# Designing a nanobody against a galactitol-specific phosphotransferase IIB component

The target is the galactitol-specific phosphotransferase enzyme IIB component from Hyphomicrobiales.

Target sequence: MAKQKTVLFACGTGVATSTAVNAAVTEAMKSRGLTFNAMQCKATEVPSLADNVDLIVSTTPISASVTVPVIKGLAFLTGIGKDKALDDIEAELRK

Starting nanobody, numbered sequentially like the target: QVQLVESGGGLVQPGRSLRLSCAASGYTVSLHDMAWYRQAPGKQRELVASIDAFDRITYADSVKGRFTISRDNGKNTVYLQMNSLKPEDTAVYYCNVTSKKYWGQGTQVTVSS

Structure prediction before any mutation:
């Protein structure tokens, strides 16, 4: 069986924003027939966790470079660019 | 399969310009920290310019004001516009995702009269 992908949701200050983004992405991917394992962290914790995840959705910039794809999570709070962000997430999960 | 293919190099006179292209497959360039590096013969590879997934840009001091990194997400391509070229810019130029160890063939830039 194909390994289920892991998505890391990050925000700058607390977990409430990343929880909201996680919920929005989870529901949108479910309607597209996709599931994933979710993790949450502060943006400053991303470099230590990046090797264990397949995709990062962050509302703030990441302080260190990572090789894992990074999606701007602010789109899910503002609505601006949300459709593209969802399409990018779907494409990464289907890889 | 991820591939990054550099092009656009050539032989030019000092003071002229070149535009390098980095075509990507397997990566969506807007989702990654992308960078240009260069290596002159007998020297270590050095970072020239980078652009991250949040559009933050960094340049090496030796190229600030002369080189511009950009990307076209519709073409999934990263560019390096090199103006006011100098002989010390002569090198093989590589495009890569920041922190990746695998390197392609690069594109040769030679600046000579």
């Amino acid at each position: 069986m194909a390994k289920q992908k892991t998505v890391l949701f990050a925000c700058g200050t607390g977990v409430a924003t990343s929880t909201a983004v996680n919920a929005a992405v989870t529901e949108a991917m479910k309607s597209r027939g996709l599931t994933f394992n979710a993790m949450q962290c502060k943006a400053t914790e991303v470099p230590s966790l990046a090797d264990n995840v397949d995709l990062i959705v962050s509302t703030t910039p990441i302080s260190a470079s990572v090789t894992v794809p990074v999606i701007k999570g602010l789109a899910f709070l503002t609505g601006i660019g949300k459709d593209k962000a969802l399409d990018d997430i779907e494409a990464e999960l289907r890889k | 399969q991820v591939q990054l293919v550099e092009s656009g190099g050539g032989l030019v006179q000092p003071g002229r310009s070149l535009r390098l292209s980095c075509a990507a497959s397997g990566y969506t360039v807007s989702l990654h920290d992308m960078a240009w590096y260069r290596q002159a013969p007998g020297k270590q590879r050095e970072l020239v310019a980078s652009i991250d997934a949040f559009d933050r840009i960094t340049y090496a001091d030796s190229v600030k004001g002369r080189f511009t990194i950009s990307r076209d997400n519709g073409k999934n391509t990263v560019y390096l516009q090199m103006n006011s070229l100098k002989p010390e810019d002569t090198a093989v130029y590589y495009c890569n995702v920041t922190s990746k160890k695998y390197w392609g063939q690069g594109t040769q830039v030679t600046v000579s009269s």

Every structure and binding outcome here comes from computation, not experiment.

## CDR1 and CDR2 along the target's strands

Q: With L31H in CDR1, is the nanobody predicted to hold onto the target as well as its parent, the starting design?

A: No, it is predicted to hold on far less well. The binder's L31 lies against target P69, V70, I71, D88 and E92, and its backbone hydrogen-bonds with that of V70. The histidine variant has no reliable pose. In this parent, a polar ring may be a poor substitute for leucine on a partly hydrophobic patch.

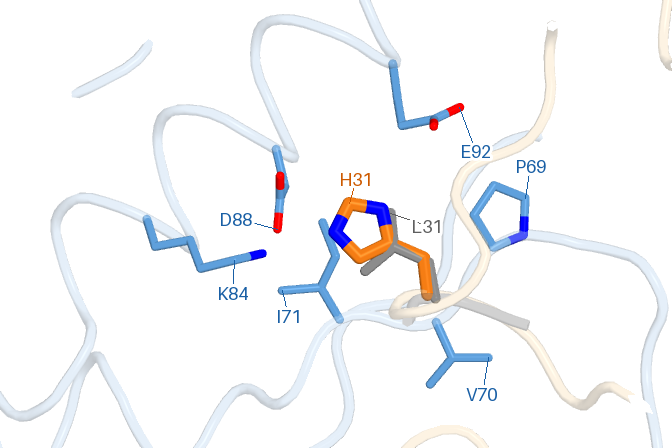
L31H laid onto the parent's pose near target P69, V70, I71, D88 and E92, with the old side chain gray, the new one orange and target residues blue. Only one of the repeated predictions is pictured each time, with dashes for its possible hydrogen bonds; a bond that most other predictions lack is treated as absent in the text.

Q: Do A53V and F54W in CDR2, with T98G in CDR3, give the target a stronger partner?

A: Yes, a stronger one is predicted, and this variant becomes the parent. V53 keeps alanine's contact with target V70 and adds K72. W54 still covers target T60, P61, V70 and K72, trading S58 for I62. G98 gives up threonine's packing on target S65 and just grazes V66.

The binder also loses H32's hydrogen bond to the target T67 backbone and D55's salt bridge with K72. Fuller hydrophobic packing may outweigh those losses, though no single change can take the credit.

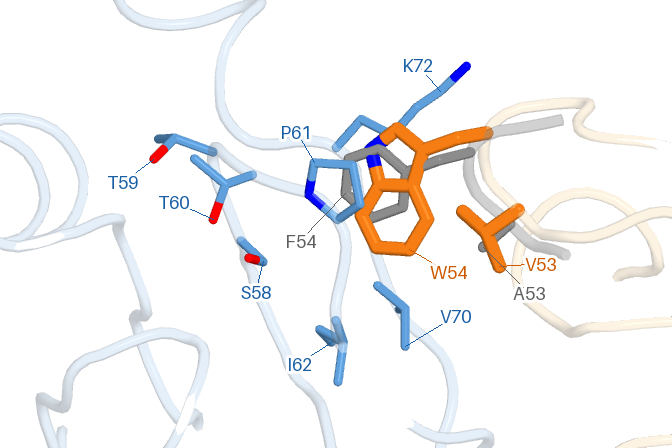
F54W and A53V beside target S58, T60, P61, I62, V70 and K72.

Q: Would you expect S30G, D55E and S99N, one in each CDR, to destabilise the complex?

A: No, predicted stability stays about the same, and the parent is kept. Binder S30 only brushes target K84 and D88, and D55 only brushes K72; neither replacement makes steady contact. At position 99, packing on target S65 fades to a light touch. These contacts seem to contribute little.

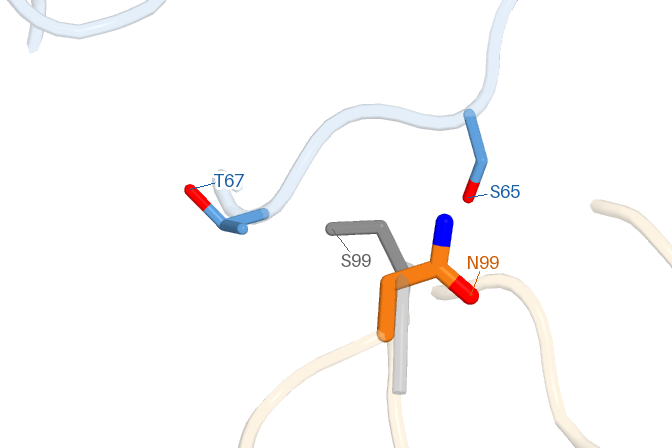
S99N beside target S65 and T67.

## CDR1 and its neighbours

Q: Is the variant with G26Y and L31H, both in CDR1, predicted to hold on as well as the parent?

A: Yes, and even better, so both changes are carried forward. Y26 keeps glycine's backbone hydrogen bond to target K95 and adds packing against that lysine. H31 retains the backbone pairing with target V70, packs on P69, I71, D88 and E92, and gains a hydrogen bond to E92, a natural partner for histidine. Binder W54 also picks up target S58.

L31H alone fares badly in the starting design, so its effect appears to depend on Y26, the earlier changes, or both.

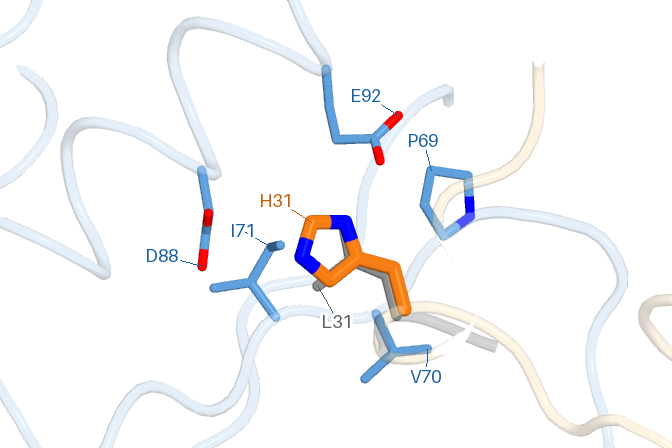
L31H among target P69, V70, I71, D88 and E92.

Q: Do H32T in CDR1 and G98I in CDR3 give the target a stronger partner?

A: No, a much weaker one is predicted, with no dependable pose. In the parent, H32 rests on target P69, while G98 skims S65 and V66. Threonine may be too short to replace the ring, and isoleucine may crowd the target loop, but this variant cannot separate the two.

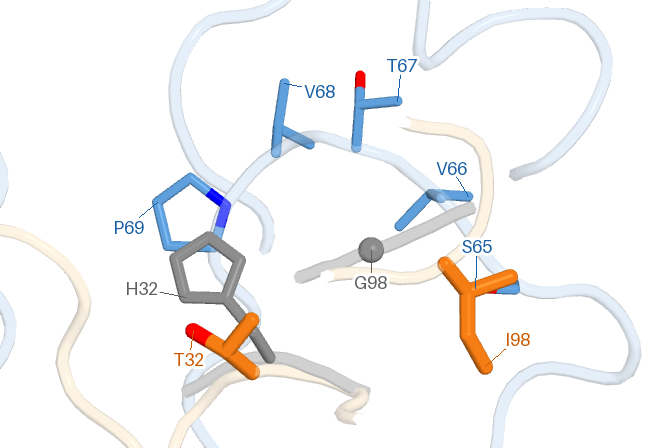
H32T and G98I laid onto the parent's pose along target S65 to P69.

Q: Would you expect D33W in CDR1 to destabilise the complex?

A: No, the complex is predicted to be stabilised, and this is the new parent. Aspartate's hydrogen bond to target S65 gives way to tryptophan packing on the same residue, and binder H32 regains its bond to the target T67 backbone. The gain belongs to this one change, perhaps because a broad ring covers the loop without bringing a charge into the interface.

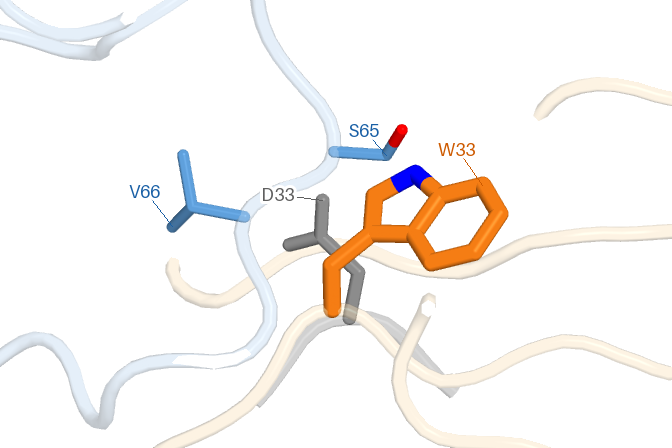
D33W beside target S65 and V66.

## Ring side chains across CDR1 and CDR2

Q: With H31L and H32Y in CDR1 and W54F in CDR2, is the variant predicted to hold on as well as before?

A: No, far less well. L31 keeps the backbone pairing with target V70 but cannot hydrogen-bond to E92. Y32 bonds to E92 instead and stays on P69, yet loses the T67 backbone bond. F54 lets go of target S58 and I62.

Elsewhere, binder T28 loses its hydrogen bond to target K95 and W33 leaves S65. A new backbone bond from V53 to target K72 apparently does not make up for this.

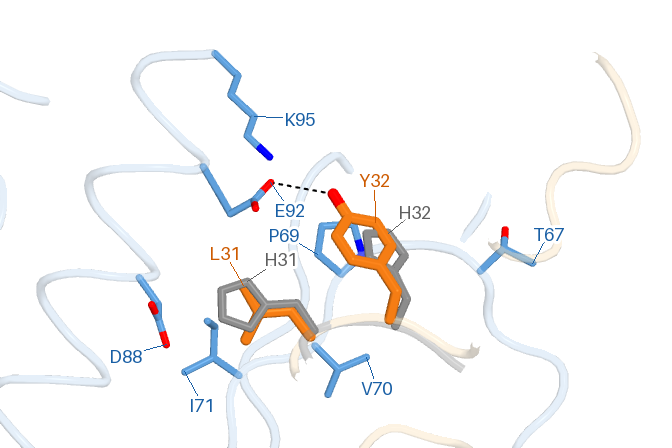
H31L and H32Y near target T67, P69, V70, I71, D88 and E92.

Q: Do Y27D in CDR1 and V53Y in CDR2 give the target a stronger partner?

A: No, the prediction is a far weaker one, without a trustworthy pose. The parent's Y27 hardly touches target K95, whereas V53 sits against V70 and K72. Tyrosine may be too large for valine's place, and losing the ring at 27 could also unsettle CDR1.

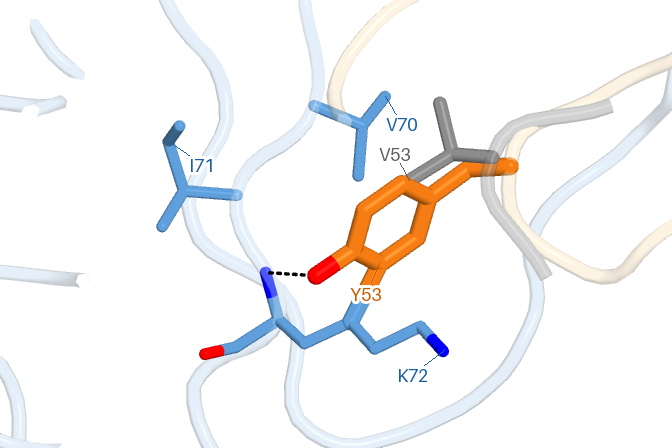
V53Y beside target V70, I71 and K72.

Q: Would you expect the reversions Y26G, W33D and W54F to destabilise the complex?

A: Yes, it is predicted to be greatly destabilised. G26 retains only a faint contact with target K95, while D33 packs on and hydrogen-bonds to S65. F54 gains target T59 but loses I62 and V70. Binder V53 leaves K72, and R56 loses its hydrogen bond to the I62 backbone.

Binder D55 recovers its salt bridge with target K72 and binder K101 meets T67, but these gains do not seem to replace what the larger rings provide.

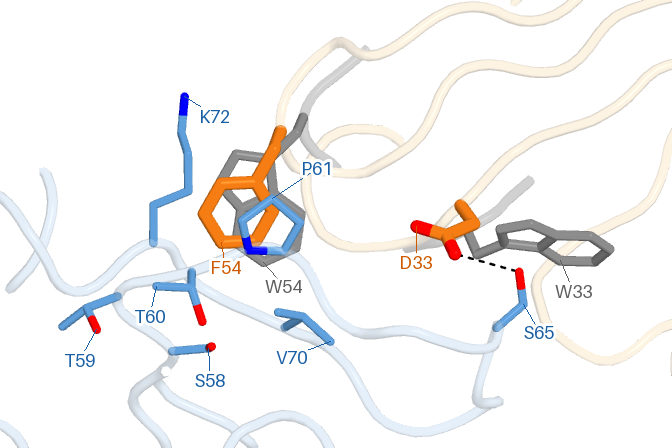
W54F and W33D near target S58, T60, P61, S65, V70 and K72.

## Contacts with target K95 and the P61 loop

Q: Is the variant with Y26P in CDR1 and R56K in CDR2 predicted to hold on as well as the parent?

A: No, much less well. P26 keeps the backbone bond to target K95 but not the packing. R56 lies on target P61 and hydrogen-bonds to the I62 backbone, whereas K56 finds no lasting contact. Lysine preserves the charge but lacks arginine's reach and flat bonding group. Either loss could matter.

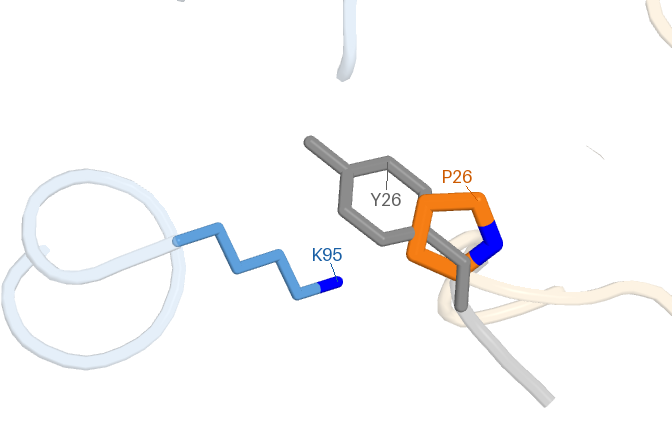
Y26P beside target K95.

Q: Do Y26G, W33N and W54F give the target a stronger partner?

A: No, a far weaker one is predicted. N33 moves off target S65 to pack on A64 and hydrogen-bond to the S63 backbone. Once more, G26 scarcely reaches K95, F54 trades I62 and V70 for T59, and R56 loses its I62 bond. A neutral residue at 33 does not rescue this combination.

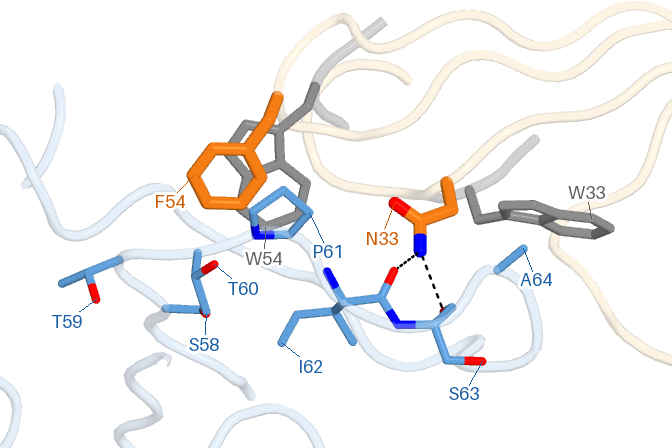
W54F and W33N along target S58 to A64.

Q: Would you expect Y27F in CDR1 and S99E in CDR3 to destabilise the complex?

A: Yes, severely, according to the prediction. Position 27 loses its slight touch on target K95, and position 99 shifts its glancing contact from T67 to S65. The larger losses are next door, where binder Y26 and T28 both release K95. One or both changes may reposition CDR1 indirectly.

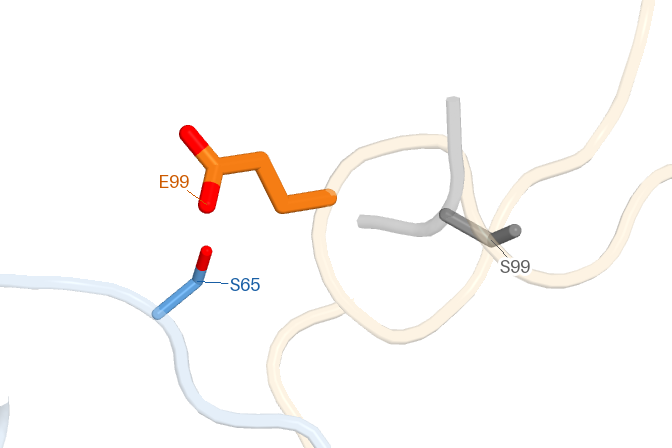
S99E near target S65, with the parent laid onto the variant's pose.

## Around the target's S63 to P69 stretch

Q: With H32T alone in CDR1, is the variant predicted to hold on as well as before?

A: No, far less well, and no reliable pose emerges. The parent's H32 both packs on target P69 and hydrogen-bonds to the T67 backbone. Threonine can form hydrogen bonds but probably cannot span both sites. In this parent, the change causes a large drop without G98I.

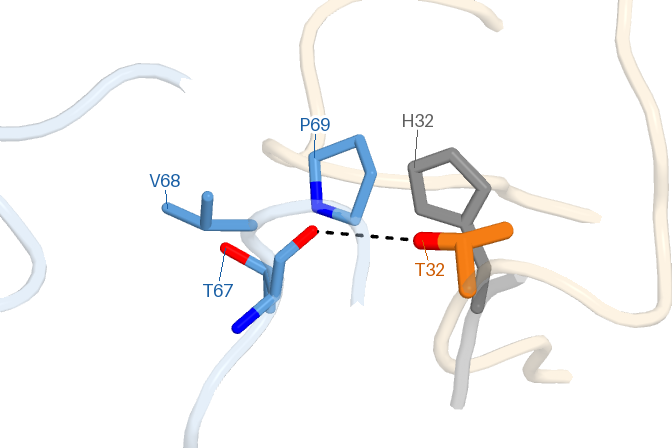
H32T beside target T67, V68 and P69.

Q: Do Y26T, W54I and G98S, one in each CDR, give the target a stronger partner?

A: No, a much weaker one is expected, with its pose unresolved. The changes remove Y26's ring from target K95 and W54's from the surface spanning S58, T60 to I62, V70 and K72. They also add a side chain near target T67. Lost packing is plausible, but the blame cannot be divided.

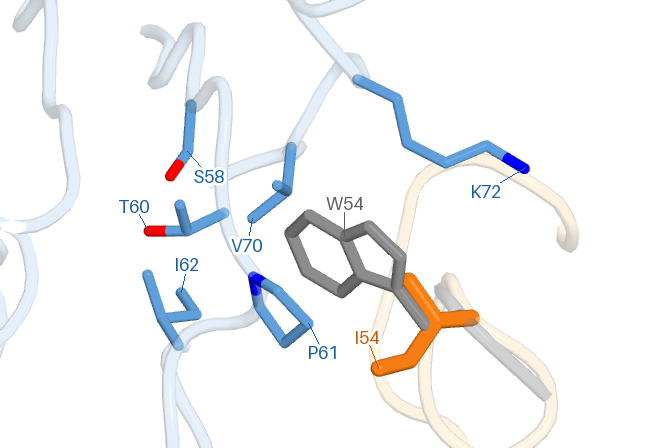
W54I laid onto the parent's pose near target S58, T60, P61, I62, V70 and K72.

Q: Would you expect D52N in CDR2 to destabilise the complex?

A: Yes, a large destabilisation is predicted, with no convincing pose. Binder D52 only grazes target I62, so its contacts do not explain this. Asparagine has nearly the same shape, which suggests that the carboxylate matters, perhaps in organising CDR2.

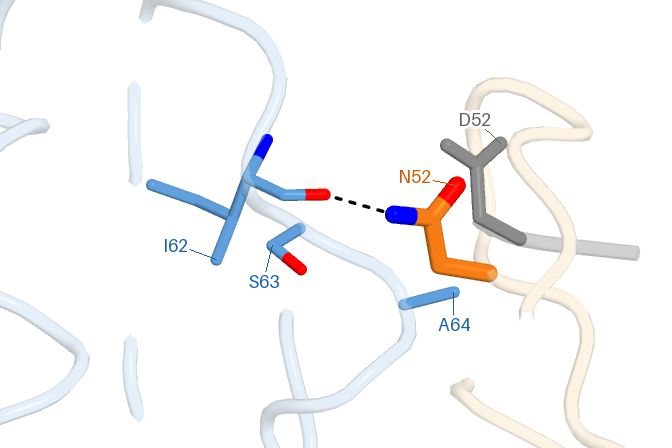
D52N near target I62, S63 and A64.

Q: Is the variant with H32N in CDR1 and G98E in CDR3 predicted to hold on as well as the parent?

A: No, far less well, and it has no settled pose. Asparagine offers hydrogen bonding but lacks the ring that H32 rests on target P69. Glutamate adds bulk and charge where G98 skims target T67. Either could be responsible.

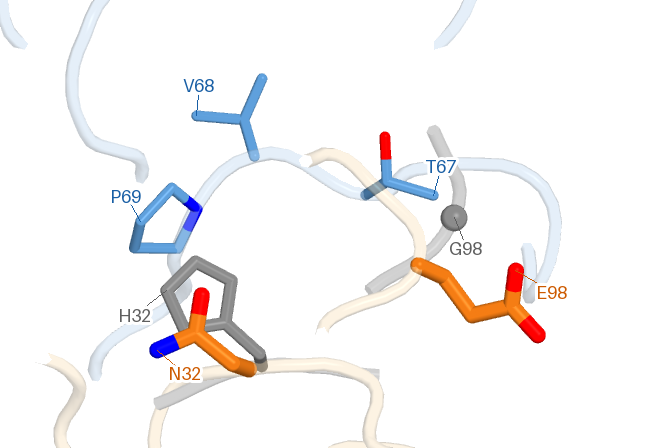
H32N and G98E beside target T67, V68 and P69.

## Single sites and side-chain details in CDR2 and CDR1

Q: Do D52K and R56K in CDR2 give the target a stronger partner?

A: No, a far weaker one is predicted, again without a dependable pose. The variant reverses the charge at 52, beside target I62, and removes the arginine that contacts P61 and the I62 backbone. This fits the earlier results at both positions, though it isolates neither.

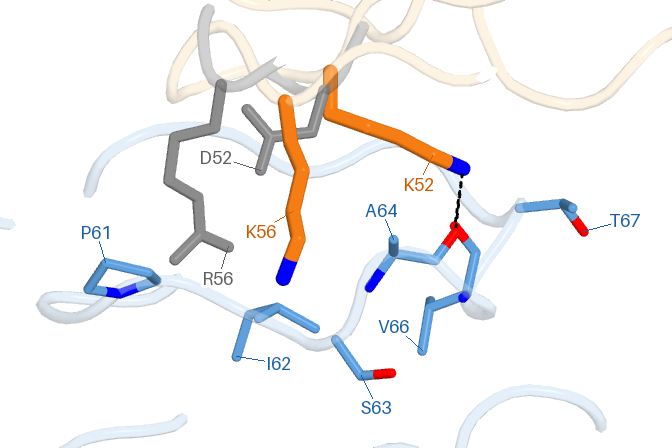
R56K and D52K near target P61, I62, S63, A64, V66 and T67.

Q: Would you expect Y26F in CDR1 to destabilise the complex?

A: Yes, it is predicted to be destabilised, though less sharply than by D52N or H32T. Phenylalanine keeps both the packing and the backbone bond with target K95. The missing hydroxyl seems to matter, but the contacts do not show why.

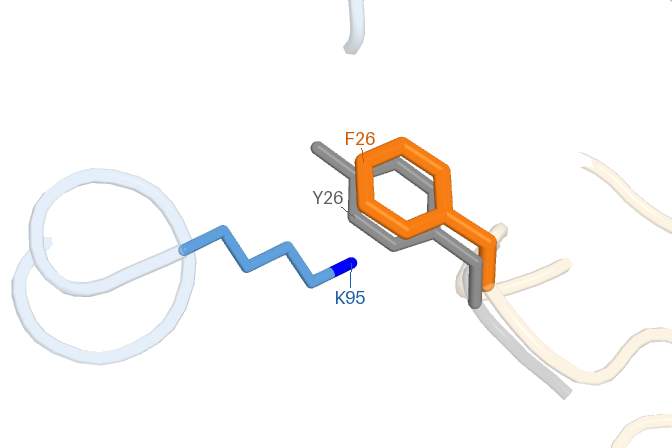
Y26F beside target K95.

Q: With V53F in CDR2, is the variant predicted to hold on as well as before?

A: No, much less well, and no reliable pose is found. Valine fits against target V70 and K72, where a phenyl ring probably lacks room. That reading also fits the earlier variant containing V53Y.

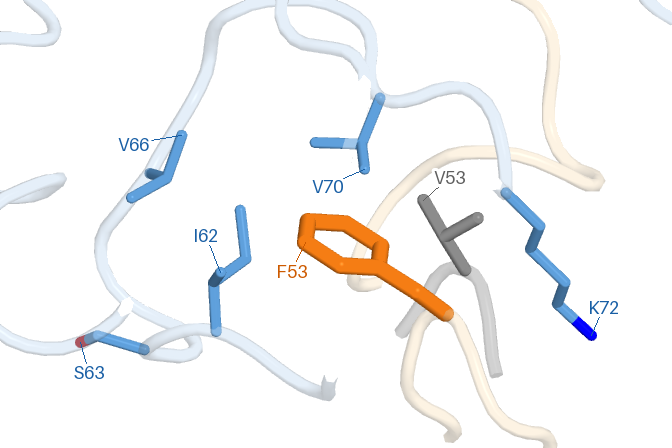
V53F near target I62, S63, V66, V70 and K72.

## What the target asks of a binder

The best design carries G26Y, L31H, D33W, A53V, F54W and T98G. It is predicted to bind far better than the starting nanobody, and its interface is modelled with confidence.

Final sequence: QVQLVESGGGLVQPGRSLRLSCAASYYTVSHHWMAWYRQAPGKQRELVASIDVWDRITYADSVKGRFTISRDNGKNTVYLQMNSLKPEDTAVYYCNVGSKKYWGQGTQVTVSS

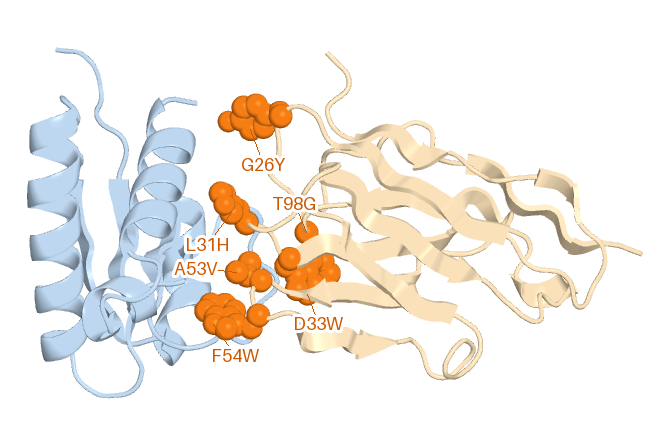
The whole final complex, with the target pale blue, the binder pale orange and side chains that differ from the start as orange spheres.

The predictions favor an interface carried by CDR1 and CDR2. In CDR1, they favor tyrosine at 26 against target K95, with T28 hydrogen-bonding to the same lysine. Position 31 pairs its backbone with target V70, and histidine there adds a bond to E92, though it appears only in a successful design that has other changes too. Histidine at 32 links target P69 and the T67 backbone, and tryptophan at 33 covers S65.

In CDR2, they favor a compact hydrophobic valine at 53 against target V70 and K72, and a broad tryptophan at 54 reaching from those residues to S58 and T60 to I62. Arginine at 56 engages target P61 and the I62 backbone, and aspartate at 52 is worth keeping despite its slight contact.

The predictions argue against aromatic rings at 53, threonine at 32 and even the conservative swaps D52N and Y26F. Replacing Y27, W54, R56 or G98 also looks risky, although each is tested only alongside other changes. Positions 30 and 55 appear more tolerant, and a salt bridge to target K72 seems dispensable.